Target, the peptide methionine sulfoxide reductase MsrB from Pseudomonas aeruginosa: MSKIDKPLDSWREELTEEQFHICRLGGTERAFSGEYHATKTPGIYHCTCCGTALFDSDAKYDSGSGWPSYFQPVDAEAVRELDDFSHGMHRIEVRCGRCDAHLGHVFPDGPRPTGLRYCINSASLKLVPRES

Starting antibody Fv: VH: QVQLQQSGPRLVRPSQTLSLTCAISGDSISTSPVPWSWIRQSPSRGLEWLGRTYYMRKWYNDYAVSVKSRITVNPDTSRNQFTLQLNSVTPEDTALYYCARPNPEEAGSGSGFAYWGQGTLVTVSS VL: QSALTQPASVSGSPGQSITISCTGTSSDIGLFNFVSWYQQHPDKAPKVLLYEVSKRPSGVSSRFSGSKSGNTASLTISGLQAEDQADYHCSSVNDGELPVFGGGTKLTVL

Backbone model:
């Protein structure tokens, strides 16, 4: 999958103000406020910036955190993980593997099979539902 | 069945390093999808989570703010164990030390510790 | 100081119900539903009674129940029995996603 590298001004023109702030500037939506935190619709969640498939609804679960939570991405290359030392704490940032959009963070308190919780901003995602 | 067996010295002098080992049986530290934690208990402060190690494409650590300048938690996959090192100890580090981990089937997340070692009372005294 | 506040002791008679509270700041307990409760008998390691506020692990009696409202979680023990005499600890996950504990509660069964 080839990387997308685009100027910030180009992203600002393509995205809503909230999407730009979260995806390109590293913001976080408020807990329980995003479109997808309680969504159960089957489908694939794509990067809102570049359209890359990121998470399958089959990996989504209710974590009680207030953000969409997944125990794994669709494949290992879909996301990139980086150490994040901001705010005086250590976390693992998750970015889109293709366009480097900020997605959220991953934690080791998730369920089987991975034990991981990918805690993702709804603003970074666009759900493409499967046919019923 | 998963069992956690602790070992290490029970007396440590001030300014030295406290070192403890937690040996795992009935599961594998390299393949189990859980974090591996150290927790201590004292009469004055109760239970206190100290830190953890976990694997996610590589090994990571998280440490409590109160000890993060002095603590190291390391996996040892070849011996199926993990260790605690706490540097520059003082008498305030006297406590009963536990290793612990969750059960993702029933306890859910890293906040629910389903398996505990037997405990090691460590006294820090000259 | 413990991140979460519990009463130092509670007591009850056999057959009664008792409730132990666990309170913290919004950042220590108010953000998530990641509250756990532990029972600890003397000279024993803690045993998990509840996780995710109200879920019981396999083998834990339905006499133990849990709830959370705002920044306060509660453990209720119904039909109190002599073997319930123990220390009880709560835990949560803070805004840094790290575990935190309460100071513990000694339950005496009269």
């Amino acid at each position: 999958m080839s990387k997308i590298d685009k100027p910030l001004d180009s992203w600002r023109e393509e995205l809503t103000e909230e999407q730009f702030h979260i995806c390109r500037l590293g913001g976080t939506e408020r807990a329980f406020s995003g479109e997808y935190h309680a969504t159960k619709t089957p489908g694939i969640y794509h990067c809102t910036c570049c359209g890359t498939a990121l998470f399958d609804s089959d990996a989504k679960y209710d974590s009680g955190s207030g953000w969409p939570s997944y125990f794994q991405p669709v494949d290992a290359e879909a996301v990139r993980e980086l150490d994040d030392f901001s705010h005086g704490m250590h976390r693992i940032e998750v970015r889109c593997g293709r366009c480097d959009a900020h997605l959220g963070h991953v934690f080791p308190d998730g369920p089987r099979p991975t034990g991981l919780r990918y805690c993702i901003n709804s603003a970074s995602l666009k759900l493409v539902p499967r046919e019923s | 069945q998963v069992q956690l067996q602790q070992s290490g010295p029970r007396l440590v002098r001030p300014s030295q390093t406290l070192s403890l080992t937690c040996a795992i049986s009935g599961d594998s530290i390299s393949t189990s999808p859980v974090p591996w934690s150290w927790i201590r208990q004292s009469p004055s402060r109760g239970l206190e989570w100290l830190g953890r190690t976990y694997y996610m494409r590589k090994w990571y650590n998280d440490y409590a703010v109160s000890v993060k300048s002095r603590i190291t938690v390391n996996p040892d996959t070849s011996r199926n164990q993990f260790t605690l090192q706490l540097n520059s100890v003082t008498p305030e580090d006297t406590a009963l030390y536990y290793c612990a981990r969750p059960n993702p089937e029933e306890a859910g997340s890293g906040s629910g510790f389903a398996y505990w070692g037997q405990g090691t009372l460590v006294t820090v005294s000259s | 100081q413990s991140a979460l506040t519990q009463p130092a002791s509670v007591s009850g008679s056999p057959g009664q119900s008792i409730t132990i509270s666990c309170t913290g700041t919004s950042s220590d307990i108010g953000l998530f539903n990641f509250v756990s409760w532990y029972q600890q008998h003397p000279d024993k390691a803690p045993k998990v009674l509840l996780y995710e506020v109200s879920k019981r692990p396999s083998g834990v009696s339905s006499r133990f129940s849990g709830s959370k409202s705002g920044n306060t979680a509660s453990l209720t023990i119904s039909g109190l029995q002599a073997e319930d005499q123990a220390d009880y600890h709560c835990s949560s996950v803070n805004d840094g996603e790290l575990p935190v504990f309460g100071g513990g509660t000694k339950l005496t069964v009269l």

Antibody residues are marked HC (heavy chain) or LC (light chain) and numbered sequentially along each chain; unmarked residues belong to MsrB. The site was a patch of loops and adjoining strands. HC CDR2 covered Ile92, Val106 and Pro108 and reached Glu81, HC CDR3 met Arg112, and the LC lay against Gly64, Ser65, Phe107 and Arg117. All structures and binding changes here were computed, not measured.

## Mutant 1: HC 60 and LC 97

Consider HC tyrosine 60 to asparagine with LC glutamate 97 to methionine, which tended to leave predicted binding alone. HC Asn60 lost the packing on Ile92. LC Met97 kept Phe107, but gave up both a salt bridge to Arg117 and a like-charge approach to Asp109. Gains elsewhere, including a salt bridge from HC Arg57 to Asp83, may have offset the losses. The starting design remained the baseline.

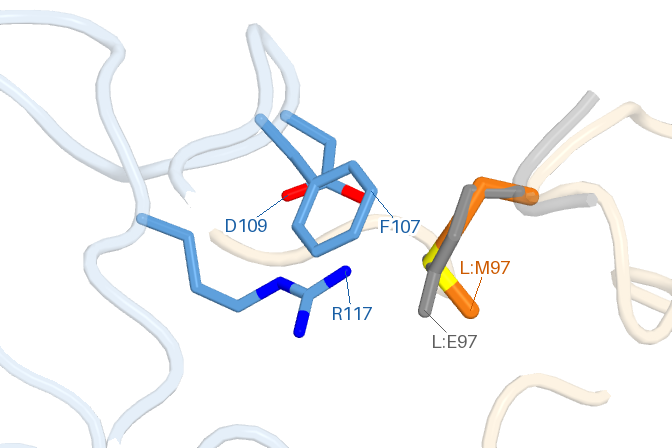
LC glutamate 97 to methionine, with the old side chain gray, the new one orange, and target Phe107, Asp109 and Arg117 blue. Throughout, dashed lines are the polar contacts of just the one model drawn; the discussion ignores those that don't recur across predictions.

## Mutant 2: HC 109

HC serine 109 to alanine likely made the modelled binder neither tighter nor looser than the baseline. The serine had only grazed Asp109, whereas the alanine formed a backbone hydrogen bond with it and rested against Ser63 and Arg117. The extra contacts brought no evident benefit, and the substitution was not kept.

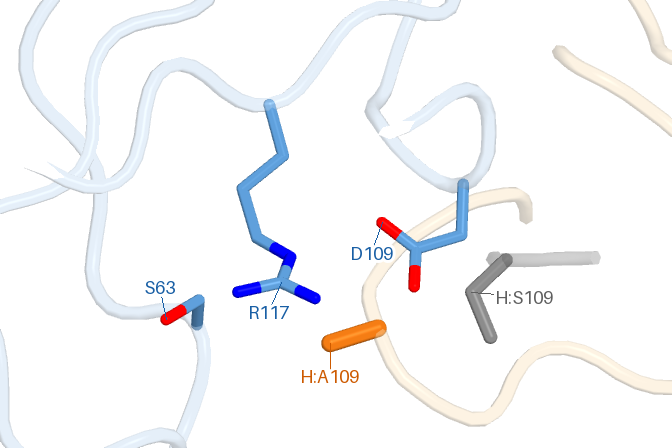
HC serine 109 to alanine near Ser63, Asp109 and Arg117, with the old binder laid onto the new pose.

## Mutant 3: HC 61

Basically, HC asparagine 61 to threonine pushed predicted binding downward. Both side chains only brushed His90, so local contacts did not explain it. The cost may have been indirect: despite some gains elsewhere, HC Arg52 left Pro108 and HC Arg57 lost its hydrogen bond to the Ala76 backbone.

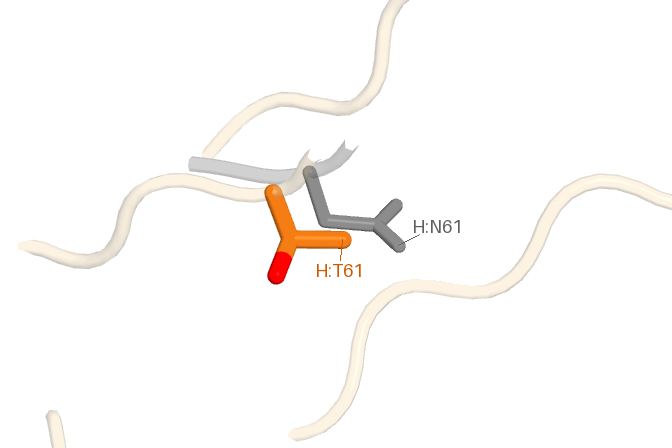
HC asparagine 61 to threonine, with no target residue close enough to draw.

## Mutant 4: HC 52 and LC 34

When HC arginine 52 to tyrosine and LC phenylalanine 34 to tryptophan were introduced, the predicted complex was far weaker. The original residues had touched Pro108 and Arg117, respectively, and the mutant could not be placed reliably. The bulky new rings may have crowded the interface, but neither could be blamed alone.

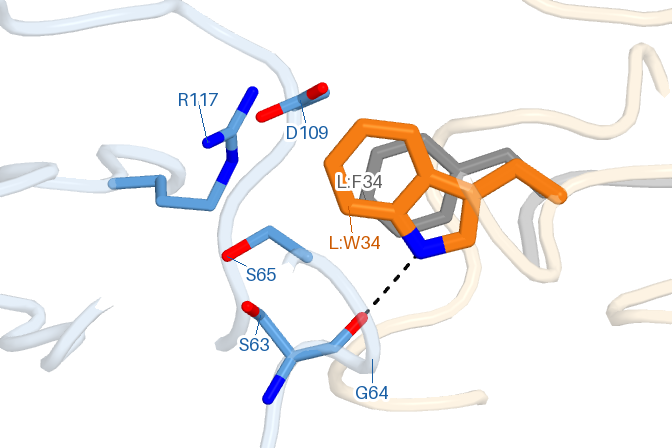
LC phenylalanine 34 to tryptophan, with Ser63, Gly64, Ser65, Asp109 and Arg117.

## Mutant 5: HC 105

Next came HC glutamate 105 to glycine. Predicted affinity for the target: much worse. The glutamate had lain against Arg112 and formed a salt bridge with it, and no dependable binding geometry emerged without it. Glycine removed that side chain and probably loosened the loop too.

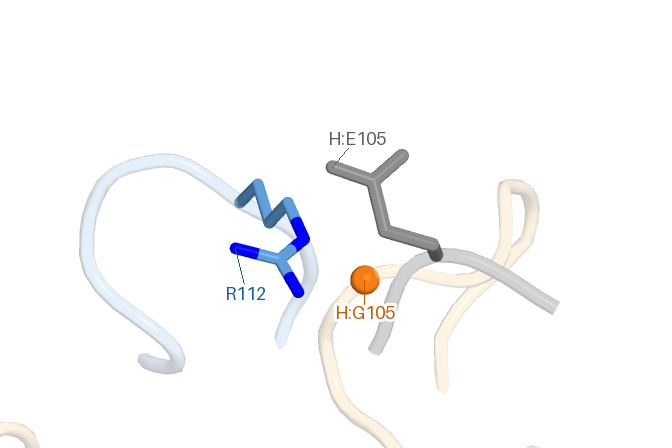
HC glutamate 105 to glycine, with Arg112.

## Mutant 6: HC 57

Consider HC arginine 57 to aspartate, which sharply worsened computed binding. The arginine had paired with Glu81 and hydrogen bonded to the Ala76 backbone. The mutant's placement was uncertain, but an acid facing Glu81 would plausibly turn attraction into repulsion.

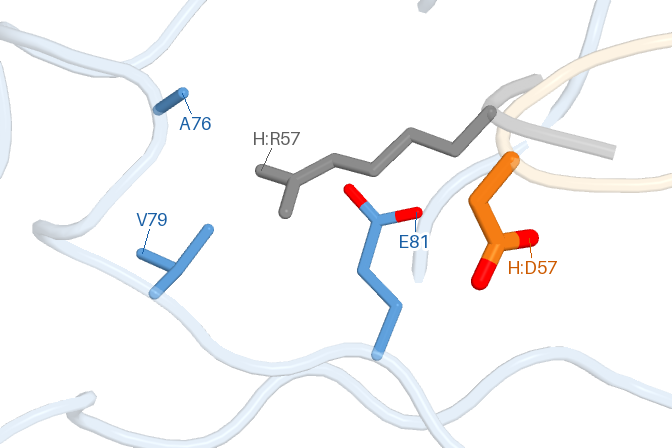
HC arginine 57 to aspartate, with Ala76, Val79 and Glu81.

## Mutant 7: HC 108

HC glycine 108 to tyrosine was predicted to make a looser binder than the baseline. The glycine had made only glancing contact with Asp109 and Gly110, and the mutant gave no trustworthy structure. Perhaps the loop lacked room for a ring, or needed glycine's backbone freedom.

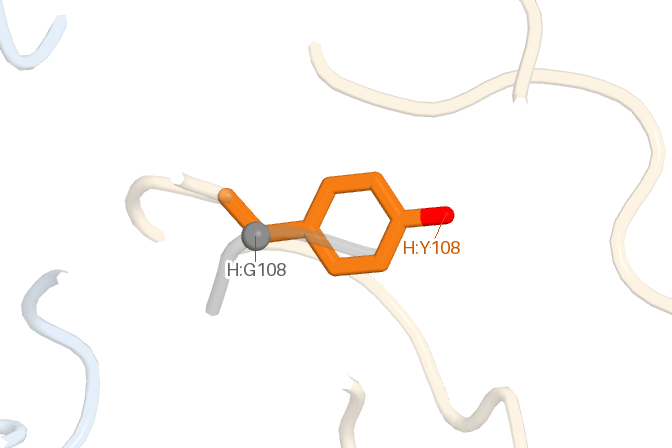
HC glycine 108 to tyrosine, with no target residue near enough to show.

## Mutant 8: HC 102 and 104

Together, HC proline 102 to glycine and HC proline 104 to glycine pushed predicted binding steeply downward. HC Pro104 had leaned on Arg112, while HC Pro102 had no lasting target contact. No clear binding mode remained. Trading rigid residues for flexible ones probably cost CDR3 its shape, though the two effects were not separated.

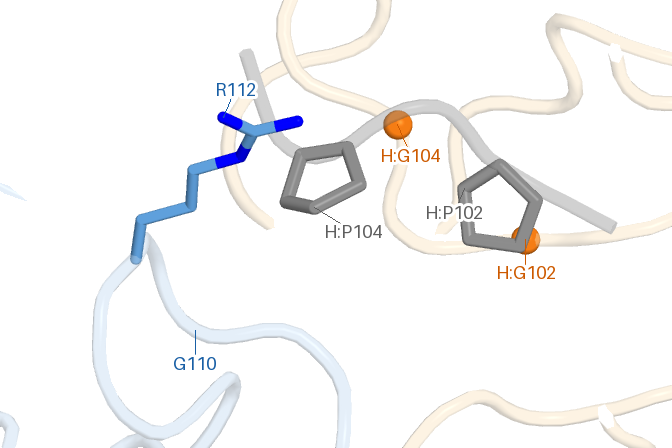
HC prolines 102 and 104 to glycine, with Gly110 and Arg112.

## Mutant 9: HC 109

When HC serine 109 to isoleucine was introduced, the modelled complex was weaker. The isoleucine pressed against Asp109 and Gly110, while HC Pro33 lost Pro113. Since alanine had been tolerated, the larger, branched side chain may have nudged the antibody out of position.

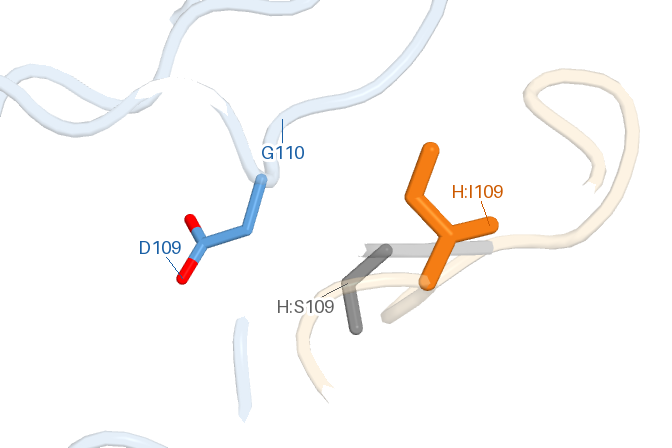
HC serine 109 to isoleucine, with Asp109 and Gly110.

## Mutant 10: HC 57 and LC 31

This mutant paired HC arginine 57 to glutamate with LC leucine 31 to tyrosine. Expected affinity: much worse. LC Leu31 had scarcely reached Ser65, and the new contacts could not be established. The result echoed the aspartate mutant, consistent with repulsion from Glu81, although the tyrosine may have contributed.

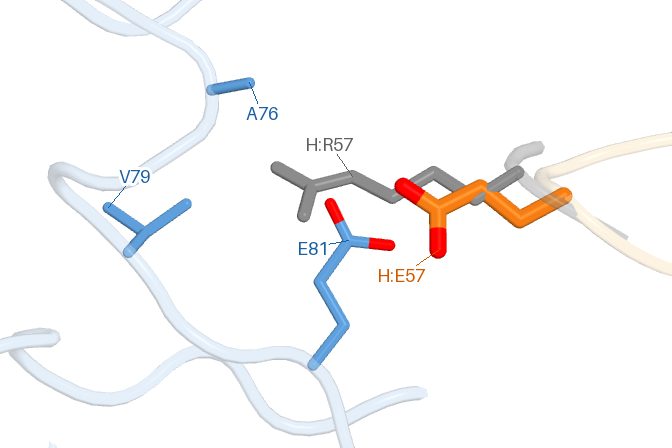
HC arginine 57 to glutamate, with Ala76, Val79 and Glu81.

## Mutant 11: HC 111

Consider HC serine 111 to leucine, which tended to improve predicted binding slightly. The serine had made no steady contact, but the leucine reached Asp109 and settled against it. Leucine cannot pair with a charge, so the small gain presumably came from added packing. This became the baseline.

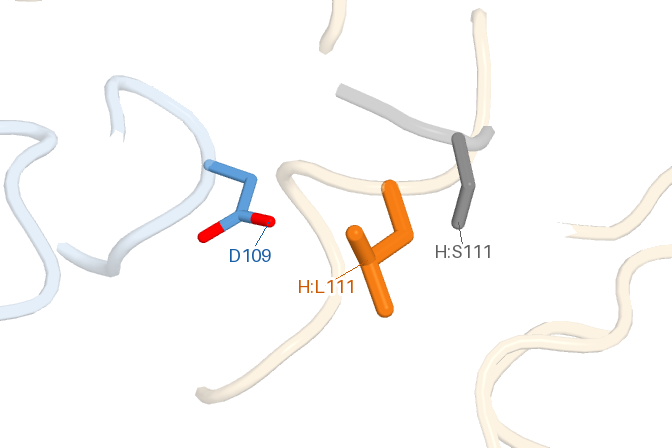
HC serine 111 to leucine, with Asp109.

## Mutant 12: HC 54 and 56

HC tyrosine 54 to phenylalanine with HC methionine 56 to histidine likely made the modelled binder tighter than the baseline. Either ring at HC 54 touched Ile92 and Pro108. HC Met56 had sat among Ile92, Val106 and Leu116; the histidine kept Leu116 and hydrogen bonded to Glu81 and Tyr118. A polar ring may have suited this boundary between greasy and polar surface, but neither substitution was tested alone. Both joined the baseline.

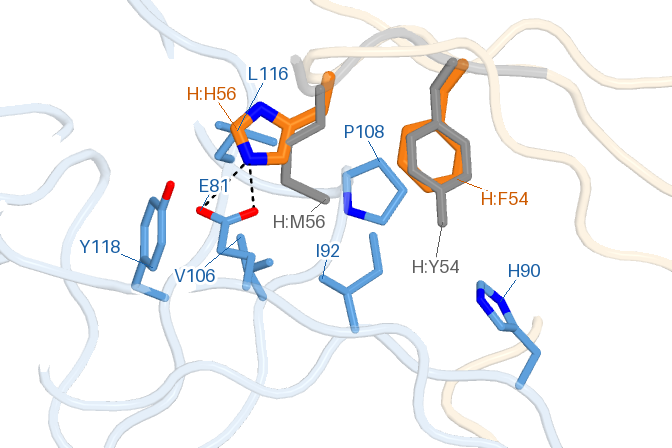
HC methionine 56 to histidine and HC tyrosine 54 to phenylalanine, with target residues including Glu81, Ile92, Pro108, Leu116 and Tyr118.

## Mutant 13: HC 33

Basically, HC proline 33 to tyrosine pushed computed binding far downward. The proline had touched Thr114, and the tyrosine added Pro113 and Gly115. However, HC His56 lost its bond to Tyr118, HC Arg57 its packing against Glu81, and LC Phe32 its contact with Ser65. Accommodating the ring seemed to disturb the wider interface.

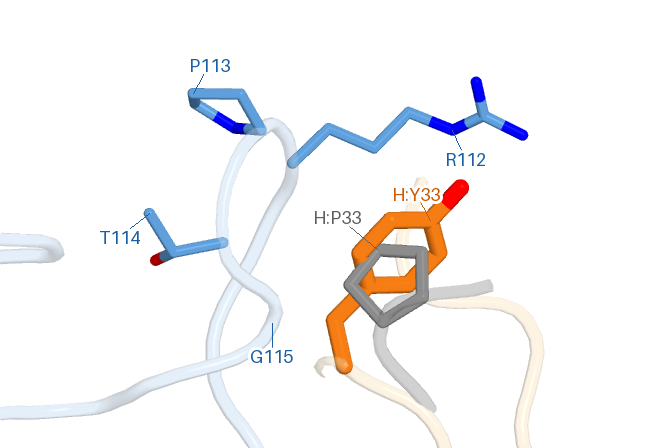
HC proline 33 to tyrosine, with Arg112, Pro113, Thr114 and Gly115.

## Mutant 14: LC 32

When LC phenylalanine 32 to histidine was introduced, the predicted complex was tighter. Histidine preserved the ring's contacts with Ser65 and Trp67 and added a hydrogen bond to the Ser65 backbone. Gaining a polar interaction without sacrificing packing probably explained the benefit. It was carried into the baseline.

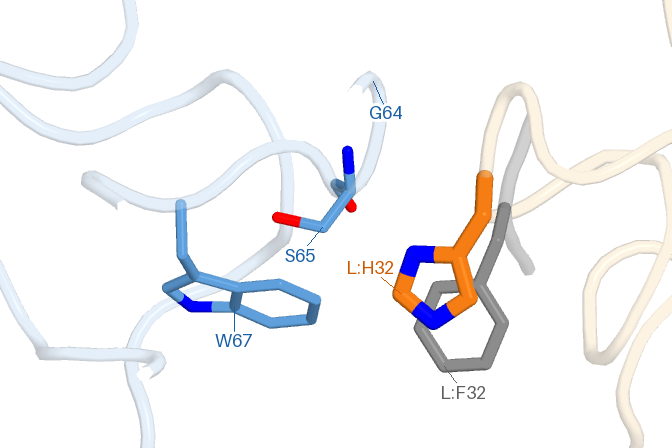
LC phenylalanine 32 to histidine, with Gly64, Ser65 and Trp67.

## Mutant 15: HC 32 and 107

Next came HC serine 32 to tyrosine with HC alanine 107 to lysine. Predicted affinity: worsened. Neither original residue had engaged the target much. The tyrosine hydrogen bonded to the Arg112 backbone, and the lysine to the Asp58 backbone while touching Tyr61 and Phe71. Meanwhile, HC Glu105 lost its packing against Arg112, LC His32 its packing against Ser65, and HC Lys68 its bond to Gly88. Those losses may have outweighed the gains.

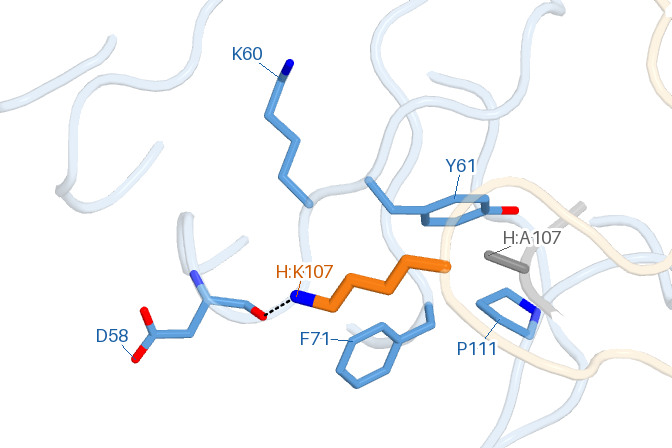
HC alanine 107 to lysine, with Asp58, Lys60, Tyr61, Phe71 and Pro111.

## Mutant 16: HC 111

Consider HC leucine 111 to asparagine, which tended to leave predicted binding unchanged. Asparagine kept the contact with Asp109 and added a hydrogen bond, while HC Lys68 lost its bond to Gly88. Reaching Asp109 perhaps mattered more than polarity. The leucine stayed.

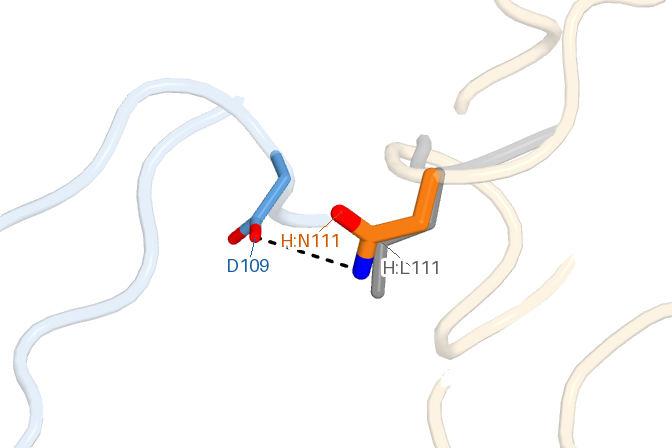
HC leucine 111 to asparagine, with Asp109.

## The resulting design and what MsrB wanted

The best design combined HC tyrosine 54 to phenylalanine, HC methionine 56 to histidine, HC serine 111 to leucine and LC phenylalanine 32 to histidine. It was predicted to bind far better than the start, with a confidently modelled interface.

Its sequence: VH: QVQLQQSGPRLVRPSQTLSLTCAISGDSISTSPVPWSWIRQSPSRGLEWLGRTFYHRKWYNDYAVSVKSRITVNPDTSRNQFTLQLNSVTPEDTALYYCARPNPEEAGSGLGFAYWGQGTLVTVSS VL: QSALTQPASVSGSPGQSITISCTGTSSDIGLHNFVSWYQQHPDKAPKVLLYEVSKRPSGVSSRFSGSKSGNTASLTISGLQAEDQADYHCSSVNDGELPVFGGGTKLTVL

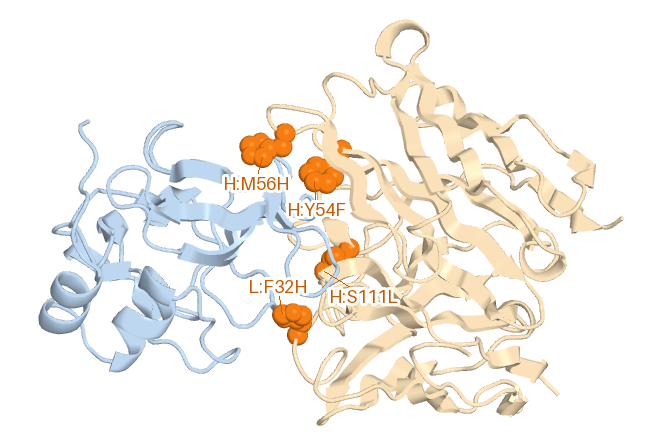
The whole final complex, with the target pale blue, the binder pale orange and the substituted side chains as orange spheres.

The predictions favored rings that could both pack and hydrogen bond: histidine at HC 56 facing Glu81 and Tyr118, alongside HC Phe54 over Ile92 and Pro108, and histidine at LC 32 against Ser65 and Trp67. They also favored a positive HC Arg57 opposite Glu81, a proline-braced CDR3 holding HC Pro104 and HC Glu105 against Arg112, and, more modestly, a side chain at HC 111 able to reach Asp109.

They disfavored acids at HC 57, threonine at HC 61, new glycines in CDR3, bulky residues at HC 33, 108 and 109, and the paired large aromatics at HC 52 and LC 34. Added contacts tended not to improve predicted binding when they came at the expense of those at Glu81, Arg112 or Ser65.